The target is a calcium-binding protein from Microvirga.

Target sequence: MPYNYILRDAFGGRIDSNTDVIYGKESNQTNGGKDVIKGLGGNDTIYANSGNDIIDAGTGDDLINSGFGDDIFYFGQNSGYDTIKDFGHSTGNRDKIVVDGIYNGYFKSLFTGEVVLKFDHNRDGSTDAWVLLSGVGESEWLSAGNVIVTNPSASEFVLAKAELAKWDQANASFFGV

Starting minibinder: MLKTKKDKEKGITYIFNDKDELLFKVKRLSEKIVVFMDKNDKVYLRYDGVTINKTKEFKDIIKKHGEGLLIIIDENLH

In silico complex, binder last:
Amino acid sequence: MPYNYILRDAFGGRIDSNTDVIYGKESNQTNGGKDVIKGLGGNDTIYANSGNDIIDAGTGDDLINSGFGDDIFYFGQNSGYDTIKDFGHSTGNRDKIVVDGIYNGYFKSLFTGEVVLKFDHNRDGSTDAWVLLSGVGESEWLSAGNVIVTNPSASEFVLAKAELAKWDQANASFFGV
Amino acid sequence: MLKTKKDKEKGITYIFNDKDELLFKVKRLSEKIVVFMDKNDKVYLRYDGVTINKTKEFKDIIKKHGEGLLIIIDENLH
Repeated sequence: MPYNYILRDAFGGRIDSNTDVIYGKESNQTNGGKDVIKGLGGNDTIYANSGNDIIDAGTGDDLINSGFGDDIFYFGQNSGYDTIKDFGHSTGNRDKIVVDGIYNGYFKSLFTGEVVLKFDHNRDGSTDAWVLLSGVGESEWLSAGNVIVTNPSASEFVLAKAELAKWDQANASFFGV
Repeated sequence: MLKTKKDKEKGITYIFNDKDELLFKVKRLSEKIVVFMDKNDKVYLRYDGVTINKTKEFKDIIKKHGEGLLIIIDENLH
């Protein structure tokens, strides 16, 4: 089943480097709600909704409501300080986090006990991006397995890169000329 | 996106908005004591290595500036 390439924000405007609110499709809609979503720049809020989605919030400090389904969250250069709500690894969902860079471990929030993941995208030995997993404690995180994907040959990494490239092509076609 | 710049000698992390305007600072006063303040040195949070003490305004500041700010503060308390 193909992906929906979500090219417009909640207000019908083109997704750009400004702050956007973006909704994916539900699993009872076109293509089983399988969405590819890019926020590009800006501090975006993304509601992936149901369906198996591929989400690249882009640069900026983004809030991602993951929803139901087996989702892939892609984090690349300058991804900033992001939050994922409802990250579903232990609830029957098999969400994956694809990182173009190095996974630098995590810390436990002093405020909530929730896990904050650390990434080094430019591979200089210093953390340059962070993801708060809202609702995920240290105990749950330590029992999770195979959530972080950094190997470019892994199936989830290959899939995410391919579909994000198709999003780029669709966006250029739809708004170009 | 919030941006940070660390002055390791002064023990200060400066927090900027995407227009490079200074908004906040996190200052390490000692091995155990860290404070979060605005650009005018008004303190909104103090961590003493055991307990986090916050002013009433702290919650509104996080609501206004987003959870990214909370992540920055959190990391710098460690």

All structures and outcomes described here are computed, not measured, and each effect is judged at the predicted binding interface.

## Variant 1: positions 45, 70, 72 and 77

The binder receives L45→R, L70→M, I72→V and L77→F. All three leucines rest against target F111, L77 also meets target L110, and I72 meets target Y81. Together, the mutations make for a far worse predicted binder, with no reliable placement on the target. A charge beside F111 may be costly, but no mutation is isolated. The starting design remains the baseline.

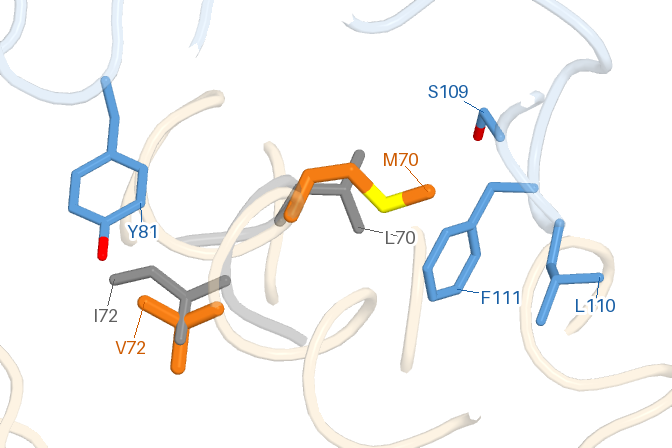
L70→M and I72→V overlaid on the earlier pose near target Y81, L110 and F111, with old side chains gray, new ones orange and target residues blue. Throughout, dashed lines are the polar contacts of just the one model drawn; some don't hold up in repeat predictions, and the text doesn't count them.

## Variant 2: positions 1 and 70

M1→L alters the binder's terminus, beside target D61 and G80, while L70→V shortens a helix residue touching target F111. Introduce both and predicted binding hardly shifts, so neither is kept. L1 now meets target Y81, and V70 still reaches F111, although binder F58 loses it. The gain and loss may offset each other.

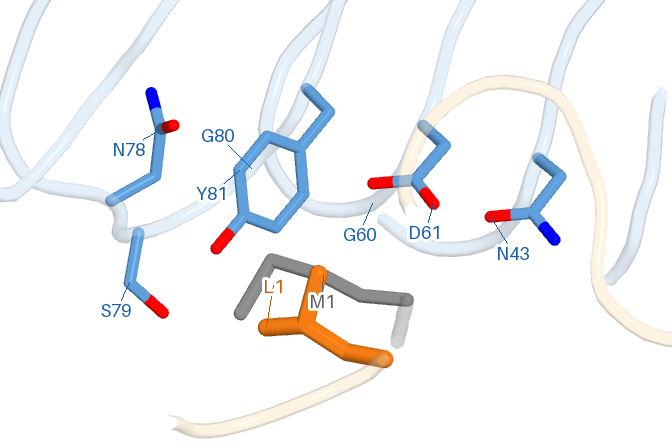
M1→L near target D61, G80 and Y81.

## Variant 3: positions 1, 67, 70 and 74

M1→E, E67→A, L70→Y and D74→E come together. Besides the contacts of M1 and L70, these affect E67's hydrogen bond to target T83 and D74's to target S109 and the L110 backbone. Relative to the baseline, the variant is predicted to bind far worse. Its placement is uncertain; lengthening D74 could disrupt those bonds, but any of the four may contribute.

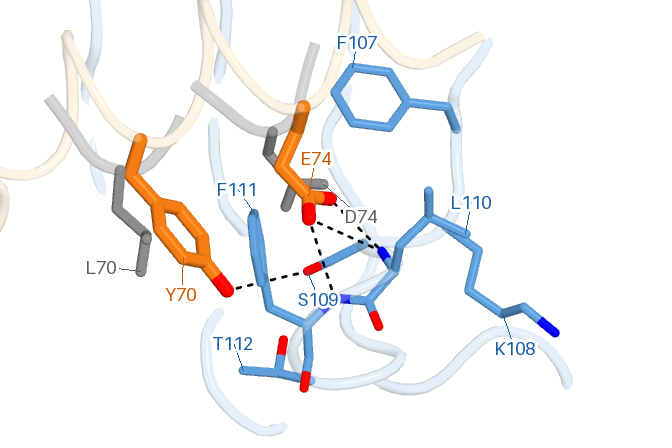
D74→E and L70→Y near target S109, L110 and F111.

## Variant 4: position 77

L77→V shortens a residue in the binder's second helix that spans target L110 and F111. The result is a far worse predicted binder. V77 keeps only L110, which binder H78 now loses. Valine apparently lacks the reach to cover both hydrophobic loop residues.

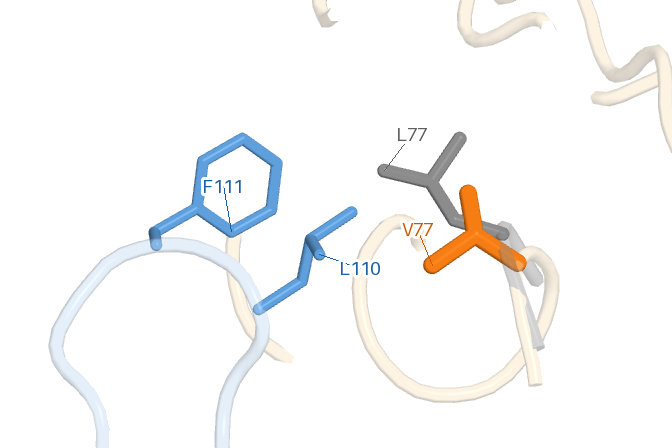
L77→V beside target L110 and F111.

## Variant 5: position 74

D74→Q replaces the aspartate that sits against target F107, S109 and F111 and hydrogen-bonds to S109 and the L110 backbone. Introduce it and predicted binding declines sharply. No dependable pose emerges. A short carboxylate suits neighbouring hydroxyl and backbone donors, and the longer, neutral glutamine probably cannot reproduce that fit.

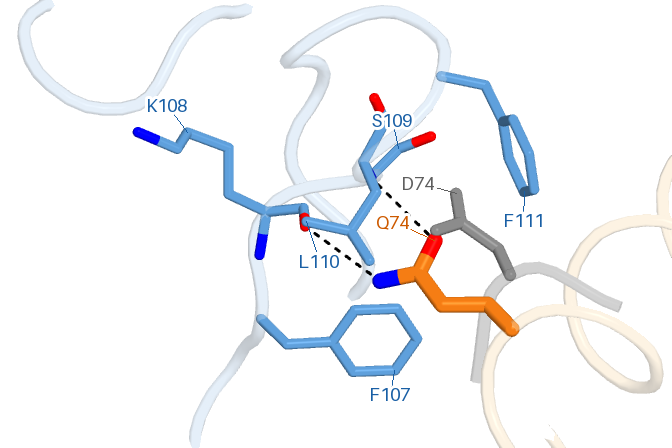
D74→Q near target F107, S109, L110 and F111.

## Variant 6: position 1

M1→W puts a large aromatic where methionine meets target D61 and G80. Relative to the baseline, it is expected to bind about the same and is not retained. W1 lies against target T59 and G60 instead, suggesting that the terminus can accommodate bulk without profiting from it.

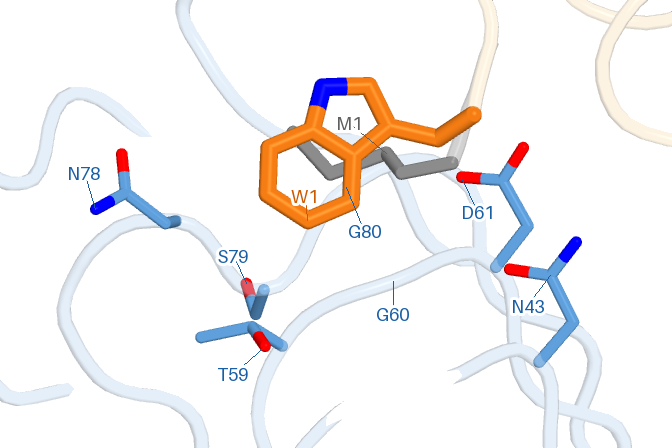
M1→W near target T59, G60, D61 and G80.

## Variant 7: position 47

Y47→M removes a ring on the binder's fifth strand that leans on target L110. This makes for a worse predicted binder. M47 only grazes L110, and binder I52 loses target F111. The rigid ring may both cover the leucine and support neighbouring side chains.

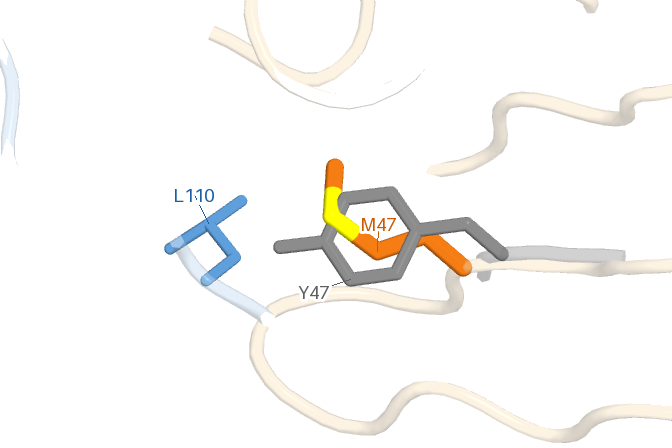
Y47→M beside target L110.

## Variant 8: position 73

I73→F enlarges a helix residue in contact with target F111. What follows is a steep decline in predicted binding. F73 still touches F111 and binder L2 gains target Y81, but binder F58 and L77 both lose F111. The added bulk seems to crowd out other members of this cluster.

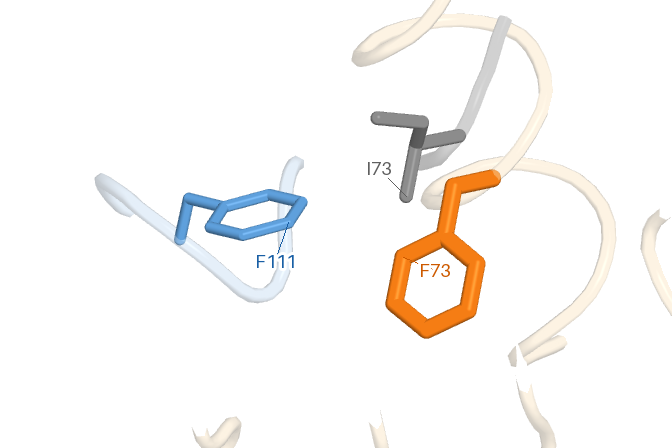
I73→F beside target F111.

## Variant 9: positions 71 and 75

I71→A trims a residue touching target Y81, W130 and L132. E75→K reverses the charge of one that touches target F107 and hydrogen-bonds to W130. Relative to the baseline, the pair is predicted to bind far worse. The model finds no convincing pose. Alanine offers little hydrophobic surface and lysine cannot accept tryptophan's hydrogen bond, so either could be responsible.

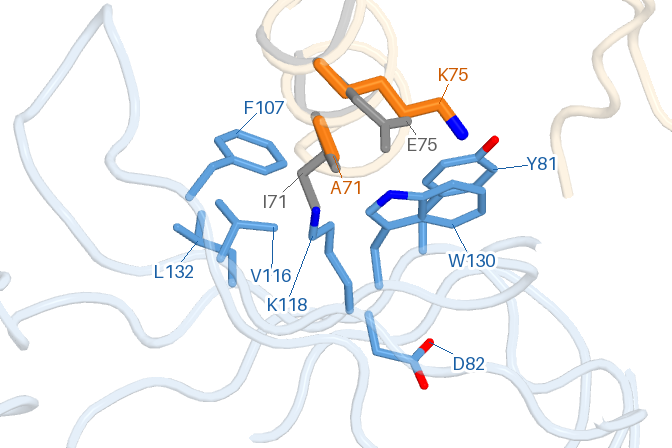
I71→A and E75→K overlaid on the earlier pose near target Y81, F107, W130 and L132.

## Variant 10: positions 58, 74, 77 and 78

F58→R, D74→L, L77→H and H78→N alter three residues touching target F111, plus H78, which meets target F107 and L110 and hydrogen-bonds to the K108 backbone. They make for a far worse predicted binder, again without a trustworthy pose. Plausibly, polar groups intrude on the hydrophobic cluster while leucine forfeits D74's hydrogen bonds.

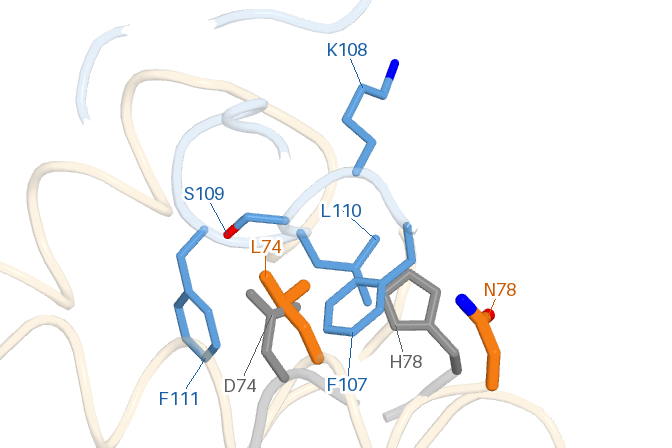
D74→L and H78→N overlaid on the earlier pose along target F107 to F111.

## Variant 11: position 1

M1→Q places an amide where methionine meets target D61 and G80. Introduce it and predicted binding improves, making this the new baseline. Q1 touches target G60 and G80. A polar side chain may suit these loops, although the contacts alone do not explain the gain.

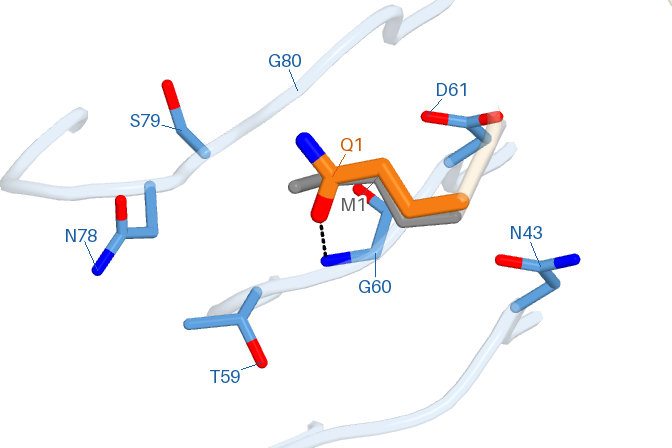
M1→Q near target G60, D61 and G80.

## Variant 12: position 58

F58→Y adds a hydroxyl to a ring in the binder's first helix that rests on target F111. Relative to the baseline, it is expected to bind far worse. The complex cannot be modelled with confidence, perhaps because the cluster offers the hydroxyl neither room nor a partner.

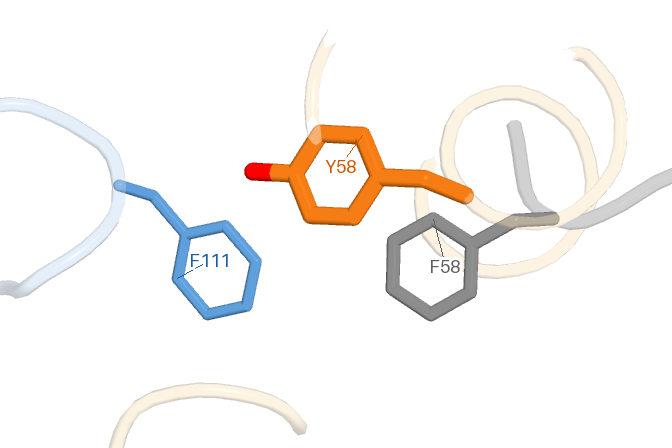
F58→Y overlaid on the earlier pose beside target F111.

## Variant 13: positions 33 and 78

I33→N changes a strand residue with no consistent target contact. H78→Q changes the terminal residue that meets target F107, L110 and the K108 backbone. The pair makes for a better predicted binder and becomes the baseline. Q78 preserves histidine's contacts, hydrogen bond included, and N33 gains none, so the contacts leave the improvement unexplained.

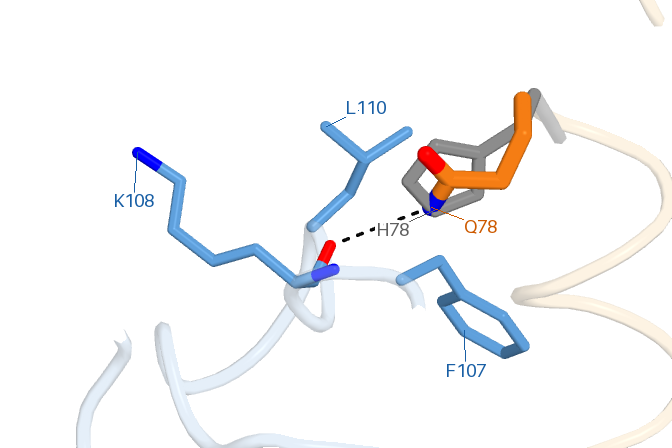
H78→Q beside target F107, K108 and L110.

## Variant 14: positions 1 and 78

Q1→M and Q78→H restore the original termini. In the baseline, Q1 only brushes the target around G60 and G80, while Q78 holds target F107, K108 and L110. Introduce both and predicted binding declines. M1 touches G80, and H78 matches glutamine's contacts. The loss agrees with the earlier benefit of Q1 but does not isolate position 78. Both glutamines stay.

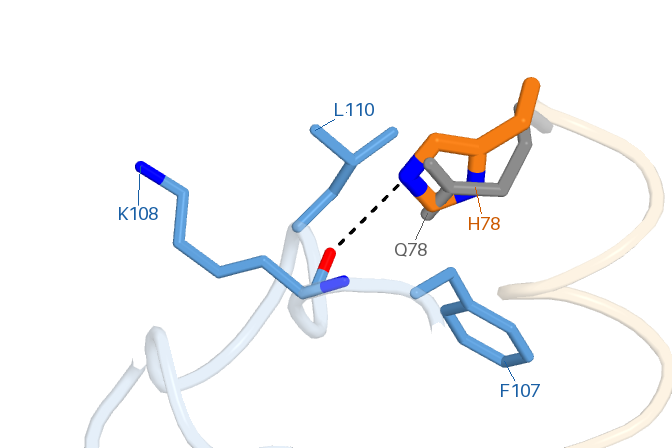
Q78→H beside target F107, K108 and L110.

## Variant 15: positions 37, 59, 67 and 68

M37→K, K59→E, E67→Q and G68→S are combined. In the current baseline, the first three positions have no stable target contact, and G68 just skims target Y81. The variant is predicted to bind better and becomes the baseline. Q67 reaches target L132, while S68 lies against Y81 and hydrogen-bonds to target D61, as Q1 now does too. K37 and E59 still make no regular contact. The new interactions plausibly explain the gain, though no single mutation can be credited.

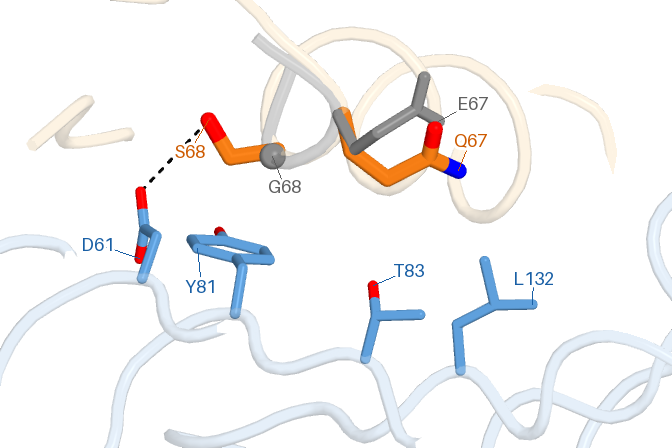
G68→S and E67→Q near target D61, Y81, T83 and L132.

## Variant 16: positions 1, 58, 75 and 77

Q1→T, F58→Y, E75→M and L77→Y replace hydrogen-bond partners of target D61 (Q1) and W130 (E75), and two residues touching target F111. They make for a far worse predicted binder. Both bonds disappear, although M75 still touches target F107 and W130. Y58 scarcely reaches F111, and Y77 loses target L110. Binder Q67 also loses target L132, and S68 its bond to D61. F58→Y is damaging alone, but the loss may well be shared.

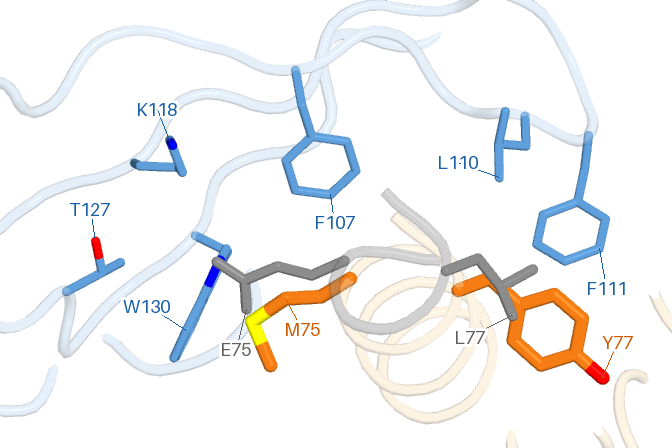
E75→M and L77→Y near target F107, L110, F111 and W130.

## The resulting design

Variant 15 is the best overall and is predicted to bind far better than the starting design. It carries M1→Q, I33→N, M37→K, K59→E, E67→Q, G68→S and H78→Q.

Final sequence: QLKTKKDKEKGITYIFNDKDELLFKVKRLSEKNVVFKDKNDKVYLRYDGVTINKTKEFEDIIKKHGQSLLIIIDENLQ

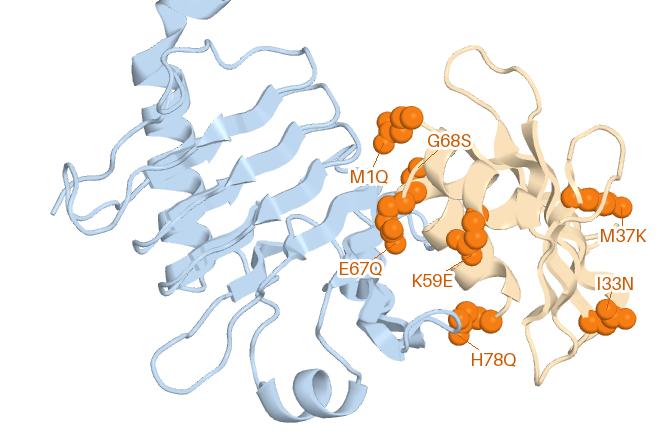
The final complex, with the target pale blue, the binder pale orange and side chains that differ from the start as orange spheres.

## What the target wants

The predictions favor a closely fitted hydrophobic cluster around target L110 and F111, formed by binder L45, Y47, I52, F58, L70, I73 and L77. Beside it, they favor a short carboxylate at binder position 74 for target S109 and the L110 backbone. Binder I71 and I72 supply aliphatic cover for target Y81, and E75 accepts a hydrogen bond from target W130, though none of these three is varied alone.

At the edges, the favored design uses neutral polar side chains: Q1 and S68 for target D61, Q67 against target L132, and Q78 for the target K108 backbone. Larger hydrophobic residues at position 1 bring no predicted benefit. The changes to avoid are shortening L77, enlarging I73, adding a hydroxyl to F58, removing the ring of Y47 and replacing D74.